Biochemist: How does a nanobody grip a helical surface where lysines, arginines and glutamates surround a tryptophan? The target is a CsbD family protein from Rhodospirillales.

Target: MAPSAYAASSGTWDQVEGNWNQFAGKVKQRWGKLTDDDVTVINGKRQELVGKIQERYGVAKKEAEKQVDEWEKTQAVR

Starting nanobody: QVQLQESGGGLVQAGGSLRLSCAASGNISALYSAGWYRQAPGKEREFVAAIWRDGATNYADSVKGRFTISRDNAKNTVYLQMNSLKPEDTAVYYCASLVDDYWGQGTQVTVSS

Computed backbone of the complex, before any changes:
Amino acid sequence: MAPSAYAASSGTWDQVEGNWNQFAGKVKQRWGKLTDDDVTVINGKRQELVGKIQERYGVAKKEAEKQVDEWEKTQAVR
Amino acid sequence: QVQLQESGGGLVQAGGSLRLSCAASGNISALYSAGWYRQAPGKEREFVAAIWRDGATNYADSVKGRFTISRDNAKNTVYLQMNSLKPEDTAVYYCASLVDDYWGQGTQVTVSS
């Protein structure tokens, strides 16, 4: 898979994916409509989170992606 | 180009209150999702609060129940109401856009015992 502008920010999500047990609770805090089953299905995969946000909030993919991009910024060590 | 300007910092006694403001100029979407961070001397910068584009809010555990983040879209401004202040809240407070990577210059909050 060739790198893209999206891939340039993937280092932050690699931390989330690799430490999903630590981040799952924070995800439910940000998106209160996500269920425990949703969190299990997501299993640290960014595209699964985007899909569950679309499903539970009824938003377009681009909107869900913006929400995840913005949330990621609060998860990086700064 | 976007500029974020914090204001409202100062010296306050423990138990007191302060209200911080962050006004954005240039790109009006910069504060659609916004955060407050703080850094005390000798410590890492830490997350304090966020307000998200959908209106949701999140807080660090250390400030829940005492701090409230809000936004006034008409003024392109985000606020942090800080109540029941403690000496450990002493820090430079930074406003940040969560839409992009713009940060303010910081405002000092000092809480005396």

Structural biologist: It has to accommodate both charges while covering the nonpolar atoms between them. Every structure and every gain, loss or tie here is computed, not measured. Numbering is sequential along each chain, without an antibody scheme.

Biochemist: Start in the binder's CDR2. Does R53M weaken or strengthen the association?

Structural biologist: It is predicted to weaken it greatly. R53 lies against the target's Q67 and forms a salt bridge with E70, though it is near the positive K66. Methionine yields no reliable pose, suggesting that the bridge outweighs the repulsion.

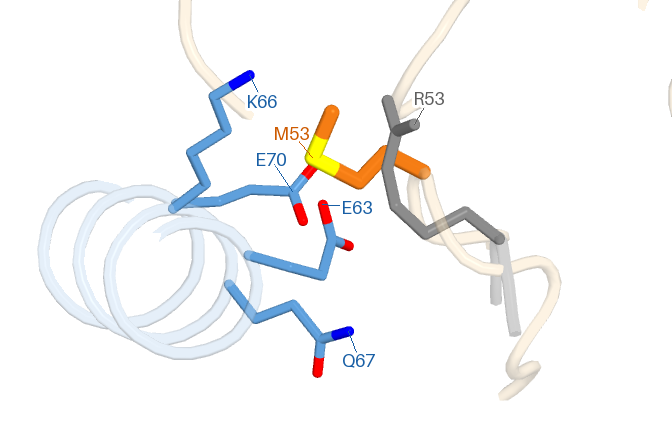
R53M near target E63, K66, Q67 and E70, with the old side chain gray, the new orange and target residues blue. Only one of the repeated predictions is pictured each time, with dashes for its possible hydrogen bonds; some don't hold up in repeat predictions, and the text doesn't count them.

Biochemist: Does D101Q, in CDR3, do anything to binding?

Structural biologist: Yes, predicted binding falls sharply. D101 pairs with the target's K73. Glutamine lacks the charge for that, which may be why the complex can no longer be modelled convincingly.

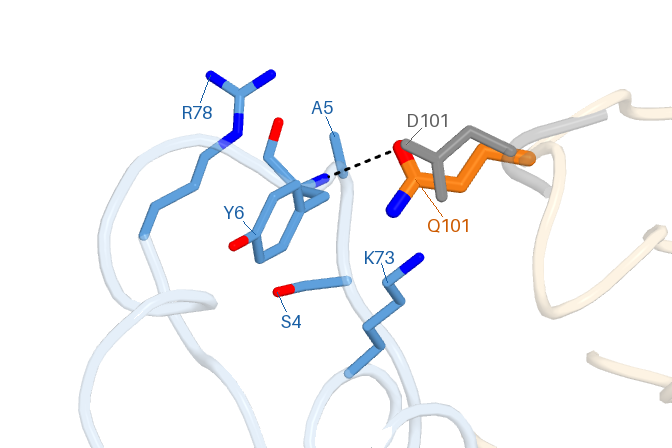
D101Q with target residues including K73 and R78.

Biochemist: Is N58L/V99S worse than the starting design?

Structural biologist: No, it's predicted to be better, and becomes the working design. In CDR2, position 58 trades a hydrogen bond to the target's Q29 backbone for nonpolar contact with that residue. In CDR3, position 99 loses its backbone bond to K73, and serine only grazes the target. The binder shifts, gaining hydrogen bonds from Y37 to K73's backbone and from W52 to E70. Neither change can take sole credit.

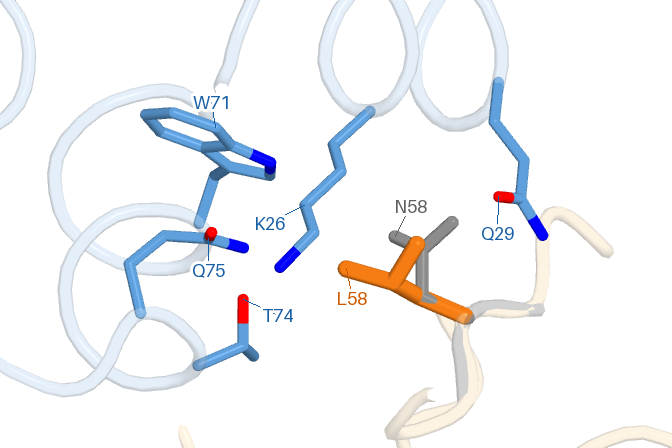
N58L near target Q29, W71 and T74, with the old binder laid onto the new pose.

Biochemist: Does Y59H/D100G strengthen or weaken the association?

Structural biologist: It weakens it in the model. Y59 in CDR2 only brushes the target's Q29, and histidine loses that touch; position 100 skims K73 either way. The pose moves, and a backbone bond to K73 passes from the binder's L98 to S99. These small differences don't explain the loss.

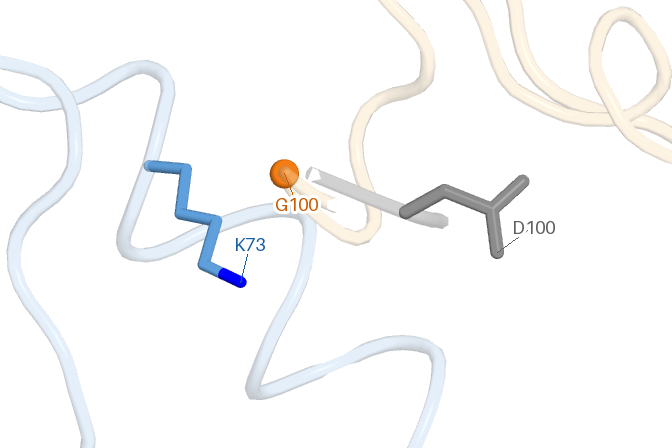
D100G beside target K73.

Biochemist: Does S33H/L98F affect binding?

Structural biologist: Yes, it's expected to be far weaker. S33 in CDR1 hydrogen-bonds to the target's E70, while L98 rests against E70 and bonds to K73 through the backbone. No dependable pose emerges with the two rings, perhaps because either or both crowd E70.

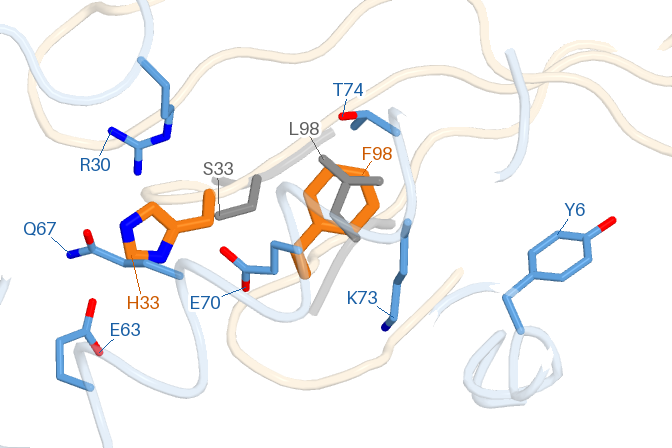
S33H/L98F around target E70, K73 and T74.

Biochemist: Is S99L worse than the working design?

Structural biologist: Yes, it's computed to be worse. Leucine leans on the target's K66 and E70, which serine hardly reaches, and makes a backbone bond to K73. The shifted binder also gains contacts with R78. The added contacts don't account for the decline, though a greasy side chain may suit these charged neighbours poorly.

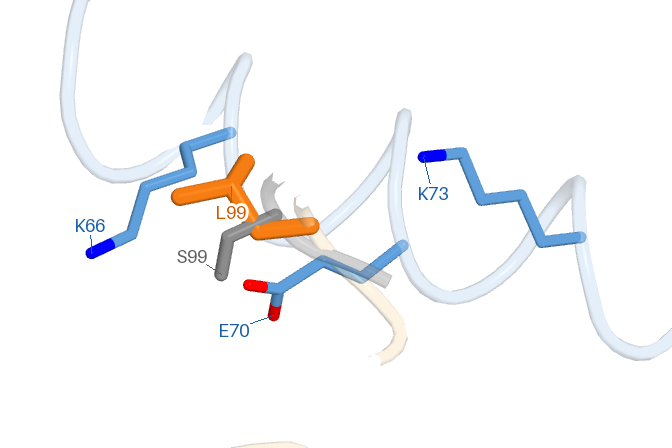
S99L beside target K66, E70 and K73.

Biochemist: Which way does D54F/S99D move the association?

Structural biologist: Toward much weaker predicted binding, with no trustworthy pose. Phenylalanine removes the charge that pairs D54 in CDR2 with the target's R30, and aspartate at 99 would put an acid near E70. Either could be responsible.

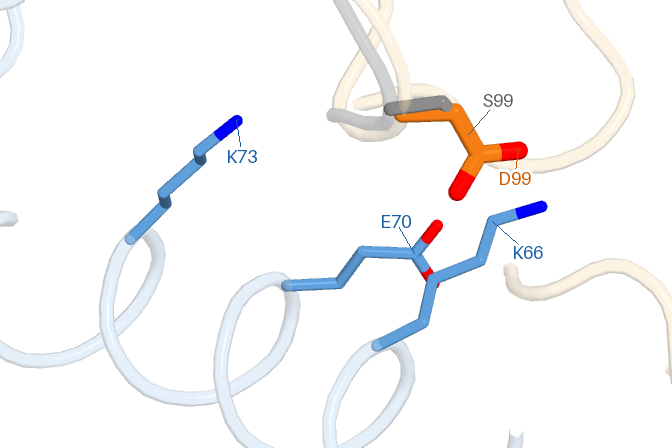
S99D near target K66, E70 and K73, laid onto the earlier design's pose.

Biochemist: Does W52F do anything to binding?

Structural biologist: Yes, it strengthens predicted binding, and we carry it forward. The smaller CDR2 ring gives up tryptophan's hydrogen bond to E70 but still nestles among the target's R30, E70, W71 and T74. It may let the binder settle better: S33 now presses against E70, and framework Y37 contacts and hydrogen-bonds to R78.

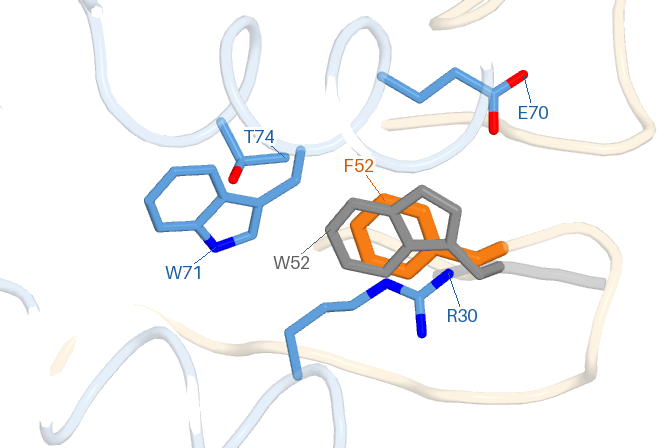
W52F among target R30, E70, W71 and T74.

Biochemist: Is S33F/F52Y worse than this new working design?

Structural biologist: Yes, far worse by prediction, and the binder can't be placed with any certainty. Position 33 loses the hydroxyl that bonds to the target's E70 and gains bulk, while the ring at 52 gains a hydroxyl. This mutant can't separate the two.

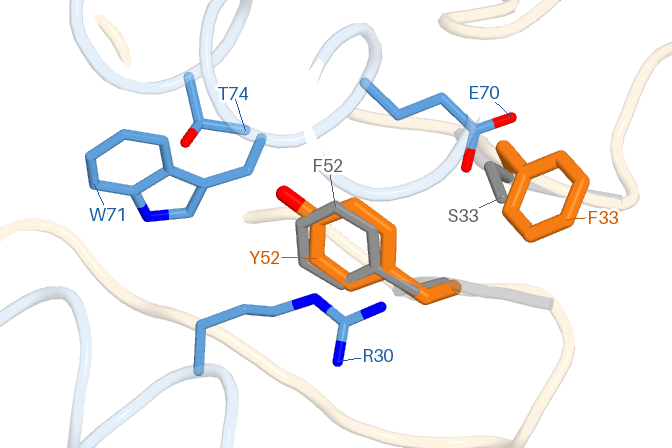
S33F/F52Y near target R30, E70, W71 and T74, laid onto the earlier design's pose.

Biochemist: Does S99P weaken or strengthen the association?

Structural biologist: It weakens it greatly in the model. In the working design, S99 now hydrogen-bonds to the target's E70. Proline touches D69, E70 and K73 but can't donate that bond, and it restricts the backbone. That may explain why framework Y37 and R45 also let go of R78.

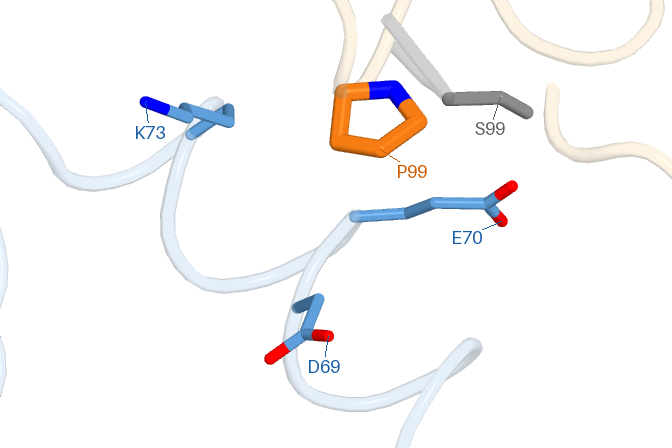
S99P beside target D69, E70 and K73.

Biochemist: Does F52L/L98T alter binding?

Structural biologist: Yes, predicted binding drops steeply, leaving no credible pose. The binder's F52 and L98 both cover the target's E70 and T74. Shrinking them together probably leaves that patch underfilled.

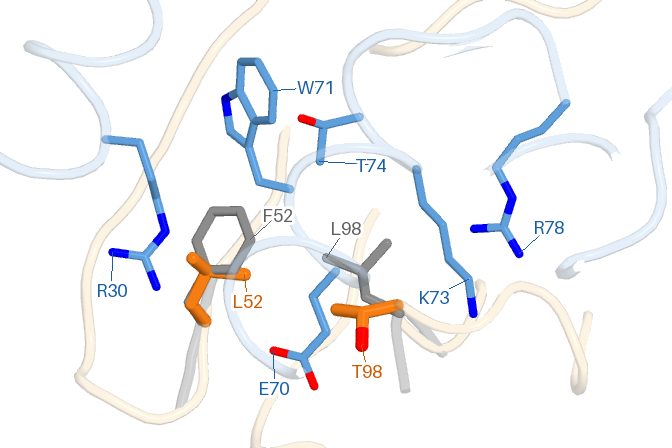
F52L/L98T near target R30, E70, W71 and T74, laid onto the earlier design's pose.

Biochemist: Is Y32N/A56V worse than the working design?

Structural biologist: No, they're predicted to be comparable, so the working design stays. Position 32 in CDR1 makes no lasting contact either way, and valine at 56 in CDR2 meets the target's R30 as alanine does. As the pose shifts, D101's new salt bridge to K73 may offset the loss of Y37 and R45 contacts with R78.

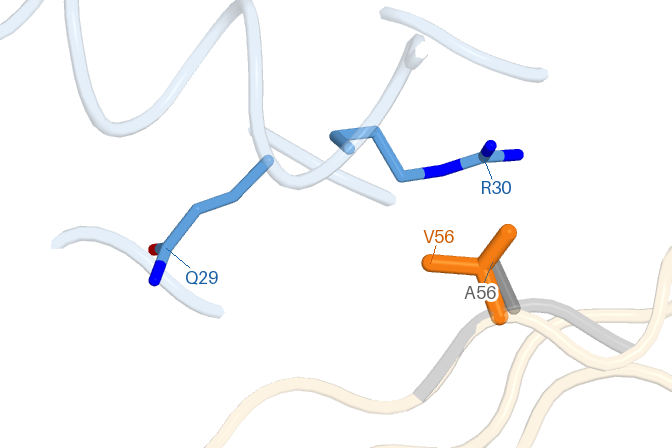
A56V beside target Q29 and R30.

Biochemist: Does F52A/D100Y strengthen or weaken the association?

Structural biologist: It's expected to weaken it severely, and the pose becomes uncertain. Alanine would vacate the space beside the target's W71, a plausible cause. But tyrosine also adds bulk at 100, whose backbone bonds to K73.

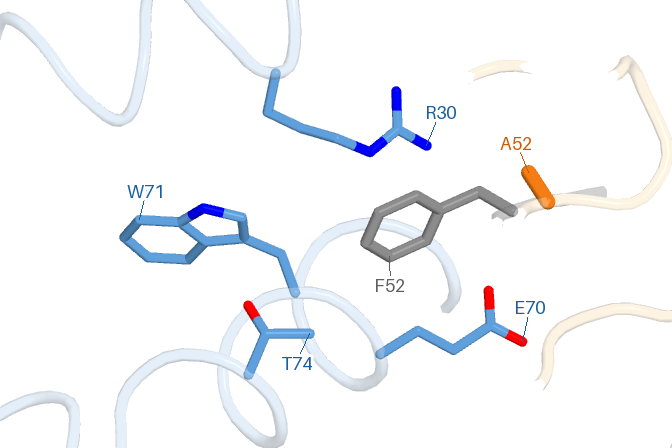
F52A near target R30, E70, W71 and T74, laid onto the earlier design's pose.

Biochemist: Does A50P/S97G do anything to binding?

Structural biologist: Yes, computed binding is weaker. Proline in CDR2 meets the target's T74 more fully than alanine, but glycine in CDR3 loses the backbone bond to R78. The binder's R53 gains contacts, while Y37 loses its hydrogen bonds to K73 and R78. Altered backbone flexibility at either position could be the cause.

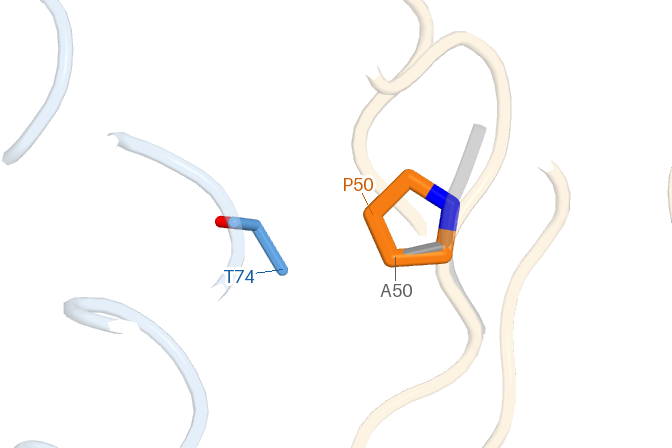
A50P beside target T74.

Biochemist: Is D54V worse than the working design?

Structural biologist: Yes, much worse by prediction. The salt bridge to the target's R30 disappears, and valine finds no stable partner. The binder's A56 and L58 also leave R30, and D101 loses its current partner, R78. I infer that D54 anchors more than its own loop.

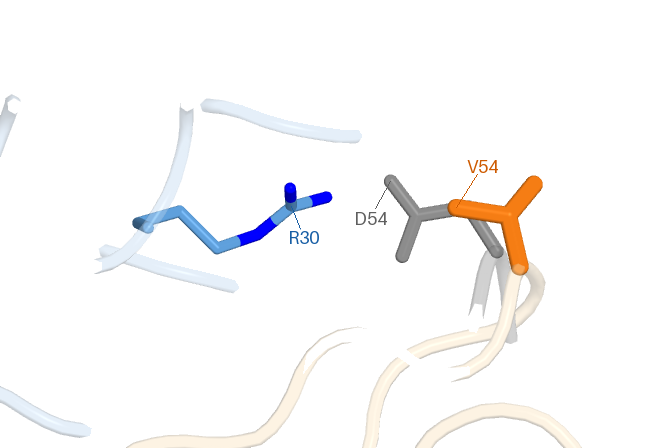
D54V beside target R30.

Biochemist: Does F52Y/L58D weaken or strengthen the association?

Structural biologist: It's predicted to weaken it. Tyrosine keeps the ring's contacts and adds a hydrogen bond to the target's T74. Aspartate, however, abandons leucine's place against Q29 and R30 and scarcely reaches Q75, while the shifted binder loses framework contacts with R78. I suspect the missing leucine, but neither change is isolated.

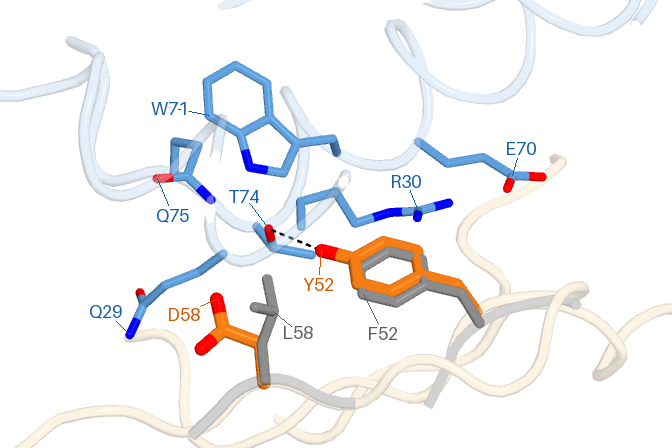
F52Y/L58D among target Q29, R30, W71, T74 and Q75.

Biochemist: Which design comes out best overall?

Structural biologist: W52F/N58L/V99S, which is predicted to bind better than the start, with moderate confidence in its interface.

Final nanobody: QVQLQESGGGLVQAGGSLRLSCAASGNISALYSAGWYRQAPGKEREFVAAIFRDGATLYADSVKGRFTISRDNAKNTVYLQMNSLKPEDTAVYYCASLSDDYWGQGTQVTVSS

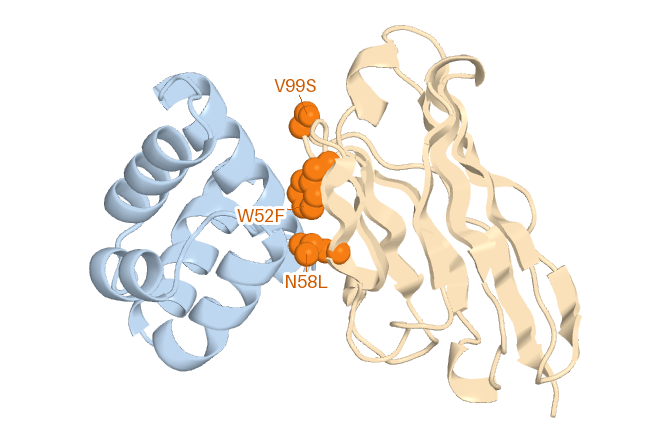
The final complex, with the target pale blue, the binder pale orange and side chains that differ from the start as orange spheres.

Biochemist: So what does this target want from a binder?

Structural biologist: The predictions favor phenylalanine at 52, amid the target's R30, E70, W71 and T74, with acids at 54 for R30 and at 101 for K73 or R78. Keep R53 too, although its starting salt bridge is absent from the final model. They favor small hydroxyl side chains facing E70 at 99 and, less certainly, 33. Leucines at 58 and 98 cover nonpolar surface, though they are only changed in combinations. The CDR3 backbone holds K73, and framework Y37, R45 and W103 gather around R78.

Avoid removing the charges at 53, 54 and 101, or putting leucine or proline at 99. Be wary of rings at 33 and of losing the ring at 52. Extra contacts alone don't ensure better predicted binding.